The target is the ribonuclease P protein component from Chromatiales: MVLYRPNDLDRPRLGLAIAKKCARRAVERNRLKRLARESFRRAYYRLPAVDIVVLCAQGAPQESNQRLFDVLERAWAHIGTSSCVES

The starting binder is an antibody Fv: VH: QVQLVQSGAEVKKPGASVKVSCKASGYTDTEYSMHWVRQAPGQRLEWMGDIDFEYDVPGYNQKFKGRVTITRDTSASTAYMELSSLRSEDTAVYYCARKYSFRIDSWGQGTLVTVSS VL: DIVMTQSPLSLPVTPGEPASISCRSRQSLVNSNGNIYLAWYLQKPGQSPQLLIYKGSNRFSGVPDRFSGSGSGTDFTLKISRVEAEDVGVYYCFQYLRKPSTFGGGTKLEIK

Modelled complex:
């Protein structure tokens, strides 16, 4: 799950809230964090100036890397269209 | 306050590469971007690209497509700009500049790169 | 690329008199957050650029109050209420809303 709000900066920022109740093993939490960071880095210049928090949804540790990437990419695209680049 | 110190002047032949360094002294925060701007003799300033120092995300001016690589080393508080396949028109002073919030307010002293046969 | 057009290219000014420099962008520099992504720089002879104005009208720390920035959308102005000899150099407007960030062509301010 991805939450976001406008910030007063000129760059996006990423926060990660991977709770133990969602991913009990440290290996699982670190995997989800690395995935989220890498996905964010790939989307960076498509994102507006928002503060973003990525939360662990139930079942996320059991999902494949590709599925988690697909979910995150859809979230980034949604954030991008909400702050529309003018045409 | 914050000082940006760049590597020294370079003389290169066409086809070579150059790598310019830019060290930020007395500053350990990574919540900034480092920008690279060049100025050919008698010409306007030209933005080449940047790097978000915290997330290690470079961005490039497409004019330099594939010739510019911008990197950073957080432990050394240093950014690097490498320009490959040099041409005589790449002769310029190359500046680094730090952007924090809405301001590019700290500039390096500039590095003259001369490309001649 | 957002083309930035400055005028005049050369601006001879008598000391003590006002000066005005225009910058026009092909696209609006106001983001959806209401902020203006326009800055003004001075490059004195033989020096690195120095920041004068950011966010369209915000004077940078240490910049004399005779410098003011105004405008919004696509039309921007830098004013110097009373030119001093130390103000000599090339003035650049700069947009940082969209990559590539772009500079205007510059305005050379000279004392006549």

The site combines a target loop carrying D8, L9, D10 and R11, a strand with R13 and L14, and a helix bearing F40, R41, Y44 and Y45. Antibody residues are marked heavy or light and numbered sequentially along each chain; unmarked residues are the target's. All structures are models, and every effect on binding comes from a computed interface score rather than an experiment.

What does heavy P58→A + heavy S101→R do to the starting design? The predicted effect is positive, and this variant becomes the baseline. In CDR-H2, alanine only grazes Y45, as proline did. In CDR-H3, serine hardly reached the target loop, whereas arginine packs against L9, despite lying near the like-charged R13. Hydrogen bonds also form from the heavy F102 backbone to D10 and from light N35 to D8. A closer fit to this loop may explain the gain, but neither substitution can be credited alone.

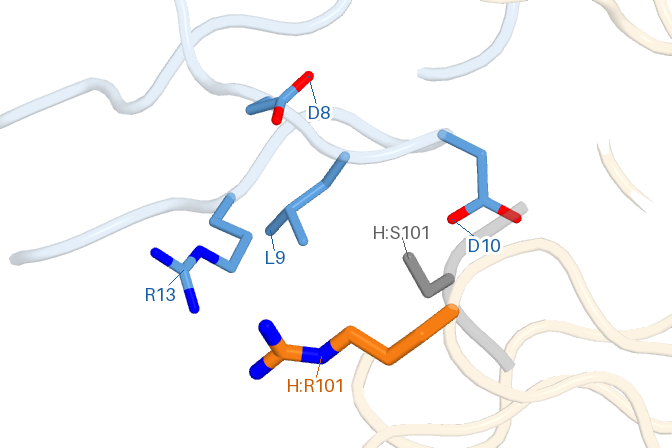
Heavy S101→R beside target D8, L9, D10 and R13, with the old side chain gray, the new one orange and the target's residues blue. Here and below, any dashes link polar atoms that lie close in one sampled model; some don't hold up in repeat predictions, and the text doesn't count them.

How does heavy E31→S + heavy D52→F compare? It is far inferior by the score. Heavy E31, in CDR-H1, gives up salt bridges to R11 and R13. In CDR-H2, phenylalanine rests against R11 and Y44 but lacks the aspartate's salt bridge and hydrogen bond to them. Heavy E54 also loses R11, and heavy Y55 loses its packing on R13 and L14. Removing two acids from a basic patch is the likely cause, though their shares cannot be separated.

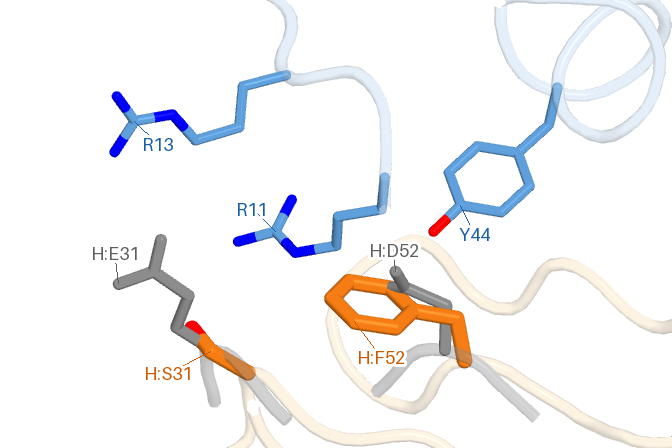
Heavy E31→S + heavy D52→F, with target R11, R13 and Y44.

What follows from heavy Y55→S, in CDR-H2? The predicted effect is strongly negative. Tyrosine packs against R13, L14, F40 and Y44 and hydrogen-bonds to the L14 backbone. Serine is probably too small to span strand and helix, but the model cannot place it reliably, so its contacts are uncertain.

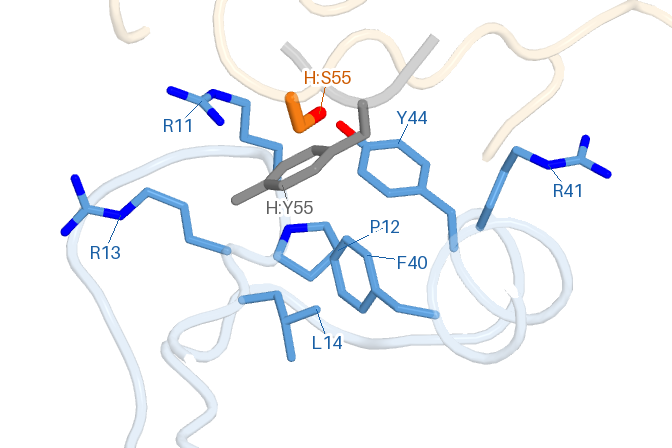
Heavy Y55→S, with target R11 through L14, F40, R41 and Y44.

And heavy K99→Y, in CDR-H3? This variant is inferior by the score. Lysine's salt bridge to D10 gives way to a hydrogen bond and packing, and light N35 loses its bond to D8. The acidic stretch of the loop seems to prefer a positive partner.

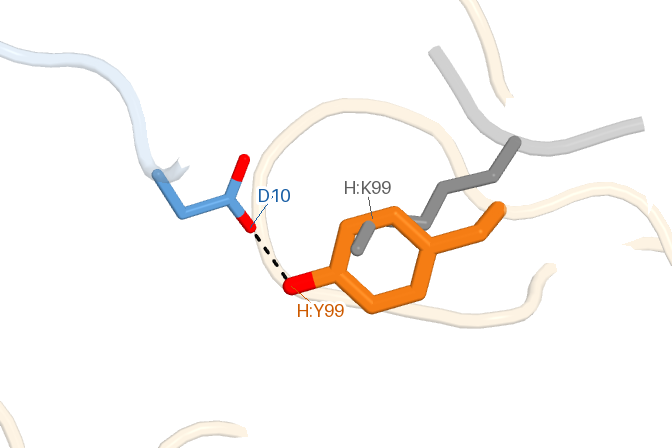
Heavy K99→Y beside target D10.

Does light S32→I, in CDR-L1, make a difference? The score is about level, and the baseline stands. Serine just brushes V85, while isoleucine packs against P6 and S83, and heavy D50 gains packing on Y45. Added contact evidently need not improve a design.

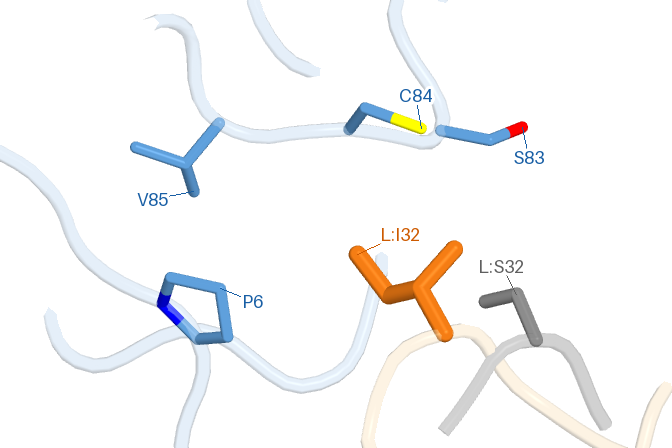
Light S32→I, with target P6, S83, C84 and V85.

What happens with heavy D52→L alone? By the score, it is far inferior. Leucine is close to aspartate in size and packs against R11 and Y44, but forms neither the salt bridge nor the hydrogen bond. Nonpolar contact appears to be a poor replacement for those polar links.

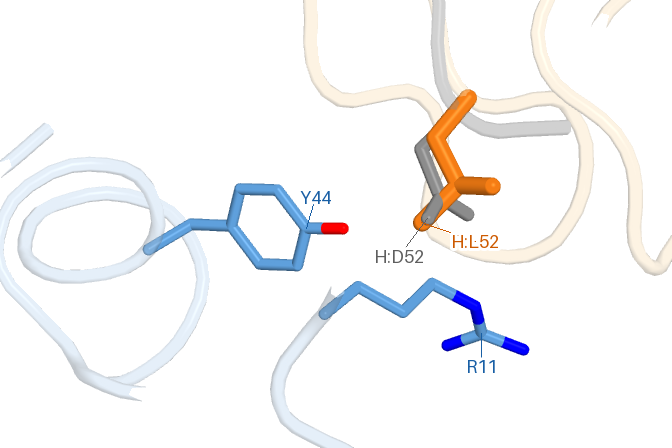
Heavy D52→L, with target R11 and Y44.

How does heavy G59→D, in CDR-H2, fare? Its predicted effect is negative. Glycine's backbone hydrogen bond to Y45 is replaced by aspartate packing against that residue. Also lost are the heavy E54 bridge to R11, the light N35 bond to D8 and light K99 packing on Y45. A side chain here may crowd Y45 and shift the interface.

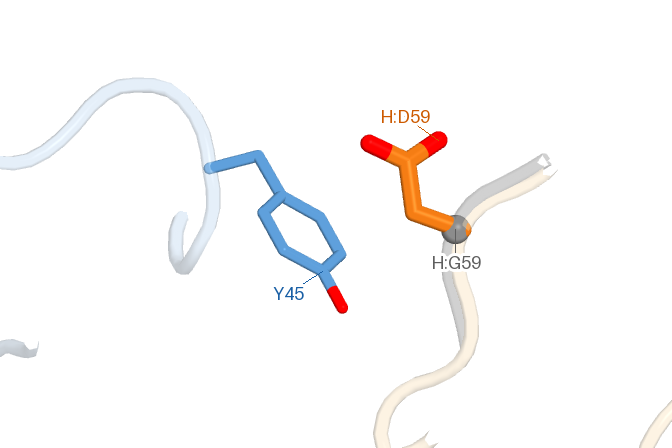
Heavy G59→D beside target Y45.

What about light K99→M, in CDR-L3? The variant is superior by the score and becomes the baseline. Both side chains pack against Y45, so the contacts alone do not explain the difference. Lysine had no salt bridge here, and methionine plausibly offers the ring a similar flexible surface without a charge to desolvate.

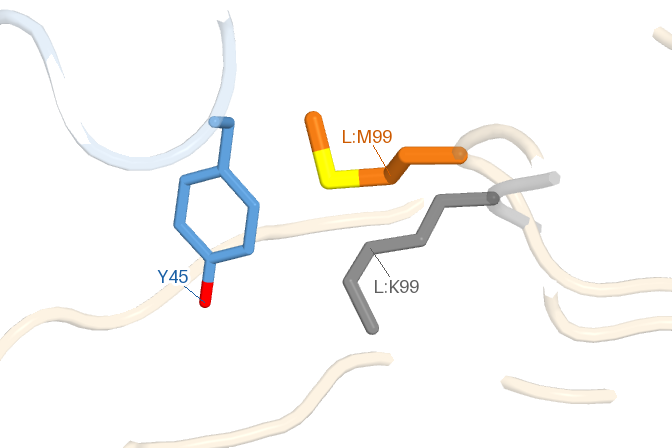
Light K99→M beside target Y45.

Where does heavy D52→E + heavy G59→L stand? It is inferior to the baseline by the score. Glutamate keeps the R11 salt bridge and Y44 packing but loses the hydrogen bond to Y44. Leucine packs against Y45 without glycine's backbone bond. Heavy Y55 also loses contact with R13, light N35 with D8, and light Y37 its bond to the L9 backbone. Either substitution, or both, could be responsible.

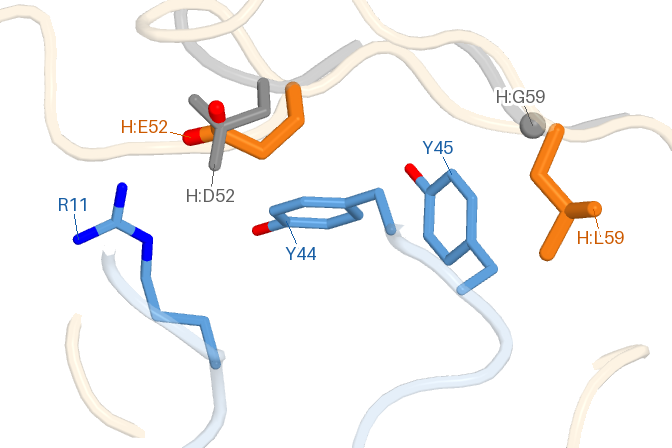
Heavy D52→E + heavy G59→L, with target R11, Y44 and Y45.

What comes of heavy F53→I, in CDR-H2? The predicted effect is neutral, so the baseline is unchanged. Neither side chain touches the target consistently. The light Y37 hydrogen bond to the L9 backbone disappears, with no evident cost.

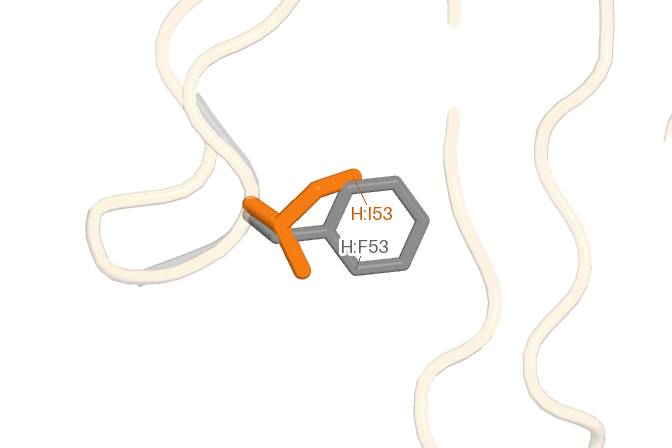
Heavy F53→I, with no target residue near enough to draw.

How does heavy D52→R turn out? The predicted effect is negative. Arginine packs against R11 and Y44, but sets a positive charge beside R11 and loses both of aspartate's polar links; heavy Y55 also slips off R13. Leucine does worse still, so repulsion cannot be the whole story. Every replacement tried here loses the Y44 hydrogen bond, suggesting that aspartate's geometry matters along with its charge.

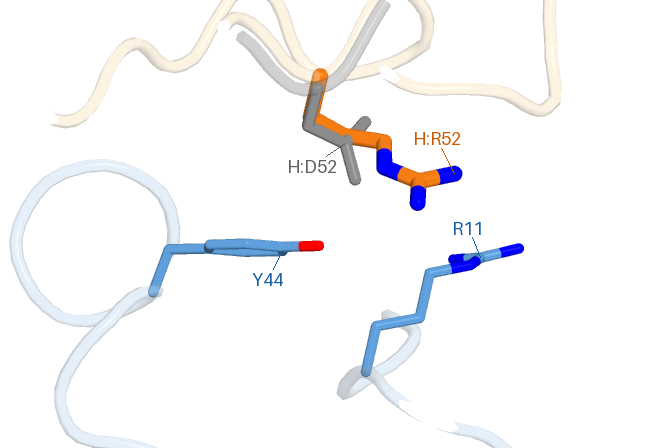
Heavy D52→R, with target R11 and Y44.

What is the result of light Y37→F, in CDR-L1? It is superior by the score and is carried forward as the baseline. The ring still packs against D10, although the L9 backbone loses its hydrogen bonds to this residue and to light N33. Meanwhile, the backbones of heavy Y55 and heavy D56 regain bonds to R41, and heavy F102 packs against D8. Removing the hydroxyl may let the antibody settle more favorably across the site.

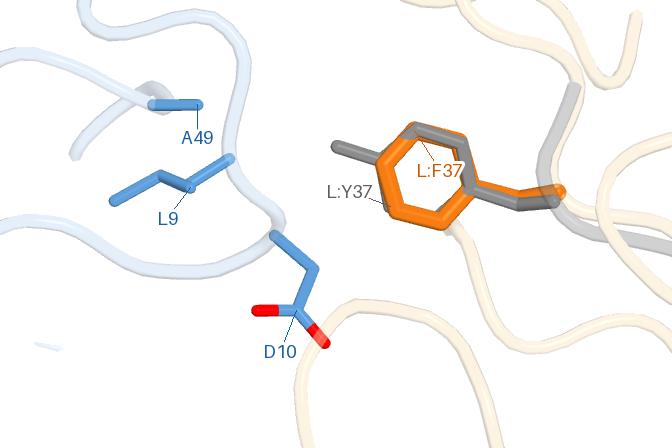
Light Y37→F, with target L9, D10 and A49.

And heavy D56→I, in CDR-H2? The score marks it as far inferior. The backbone hydrogen bond to R41 disappears, isoleucine scarcely reaches that residue, and heavy F102 loses its packing on D8. Since the lost bond came from the backbone, the branched side chain may be disturbing the shape of the antibody loop.

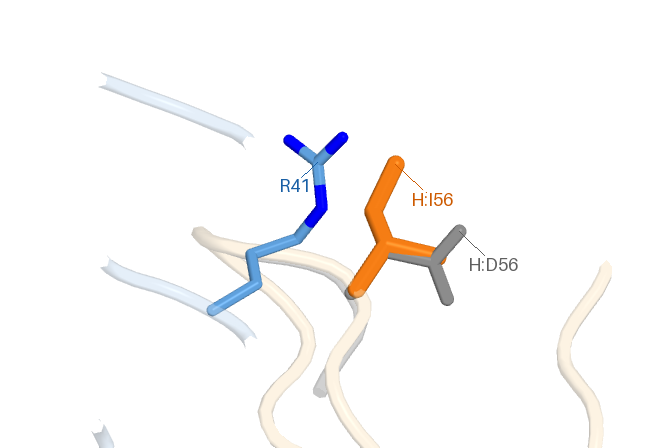
Heavy D56→I beside target R41.

Does light F60→A, in CDR-L2, change anything? The predicted effect is negligible, and the baseline remains. Neither residue makes lasting contact with the target, which probably explains why the ring can go.

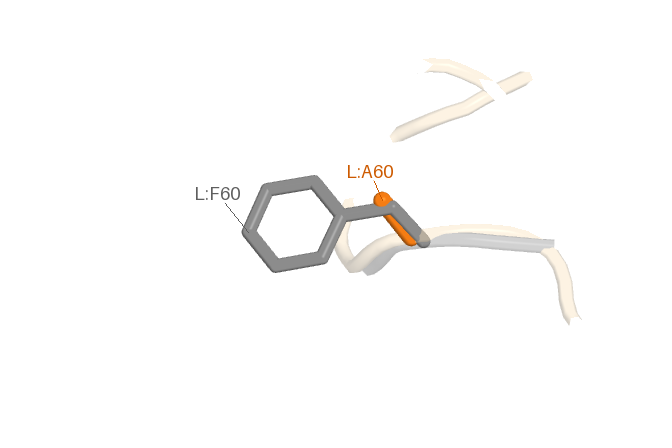
Light F60→A, with no target residue close enough to show.

How does heavy E31→W compare? This variant is inferior by the score. Glutamate's salt bridge to R13 is traded for tryptophan packing on R11. Heavy E54 loses its bridge to R11, and heavy R101 moves away from L9 and R13. As with the earlier pair that put serine here, the result suggests that these arginines favor acidic partners.

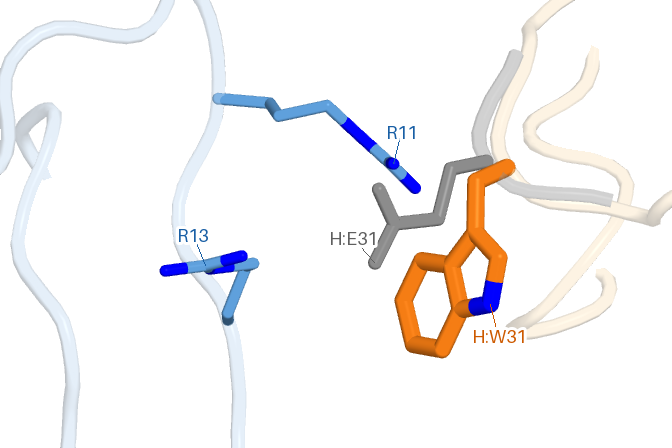
Heavy E31→W, with target R11 and R13.

What does light R98→Q, in CDR-L3, do? It scores about the same as the baseline, which is retained. Neither side chain engages the target steadily, so the charge seems to matter little here.

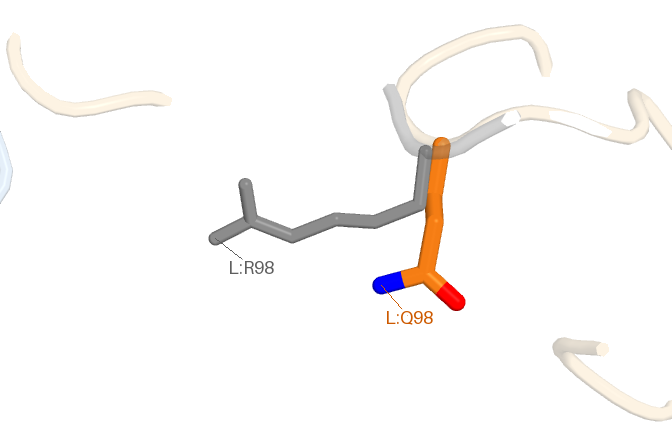
Light R98→Q, with no target residue within drawing range.

What happens with heavy Y55→L? The predicted effect is strongly negative. Leucine keeps the backbone bond to R41 and packing on Y44, but loses tyrosine's packing on R11, R13, L14 and F40 and its bond to the L14 backbone. Light N33 also loses a bond to the A49 backbone. Together with serine, this suggests that the position needs tyrosine's reach, ring and hydroxyl, though their contributions are not separated.

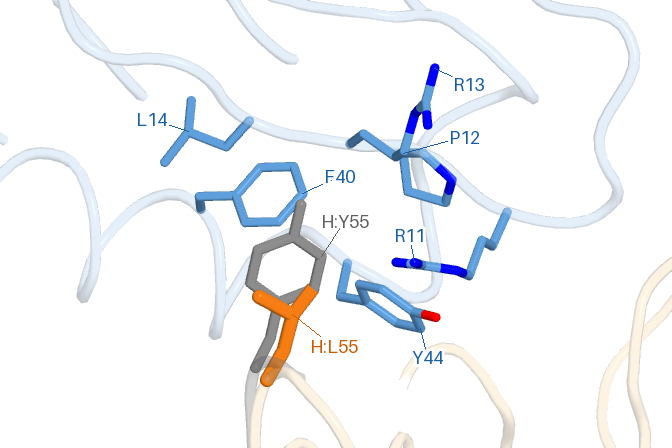
Heavy Y55→L, with target R11 through L14, F40 and Y44.

The best design overall carries heavy P58→A + heavy S101→R + light Y37→F + light K99→M. It is far superior to the start by the score, and its interface is modelled with confidence: VH: QVQLVQSGAEVKKPGASVKVSCKASGYTDTEYSMHWVRQAPGQRLEWMGDIDFEYDVAGYNQKFKGRVTITRDTSASTAYMELSSLRSEDTAVYYCARKYRFRIDSWGQGTLVTVSS VL: DIVMTQSPLSLPVTPGEPASISCRSRQSLVNSNGNIFLAWYLQKPGQSPQLLIYKGSNRFSGVPDRFSGSGSGTDFTLKISRVEAEDVGVYYCFQYLRMPSTFGGGTKLEIK

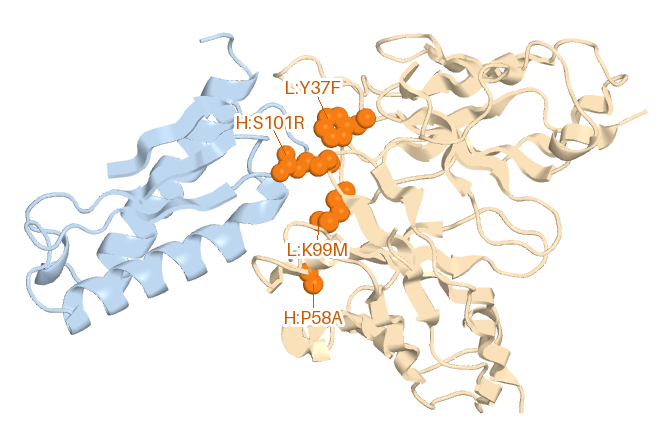
The whole final complex, with the target pale blue, the binder pale orange and the side chains that differ from the start as orange spheres.

The predictions favor an interface built around CDR-H2. Tyrosine at heavy 55 bridges the target's strand and helix, and aspartate at heavy 52 links R11 with Y44. Aspartate at heavy 56 and glycine at heavy 59 support backbone bonds to R41 and Y45. Charges are best matched locally: glutamates at heavy 31 and 54 face R13 and R11, and lysine at heavy 99 faces D10. Uncharged packing is favored at light 99, with methionine against Y45, and at light 37, with phenylalanine against D10. Heavy R101 and F102 cover the loop around L9, although the arginine's benefit is seen only together with heavy A58.

Heavy 53 and light 32, 60 and 98 tolerate the substitutions tried. The predictions argue against shrinking heavy Y55, adding a side chain at heavy G59, placing isoleucine at heavy 56, or trading the salt bridges for hydrophobic bulk.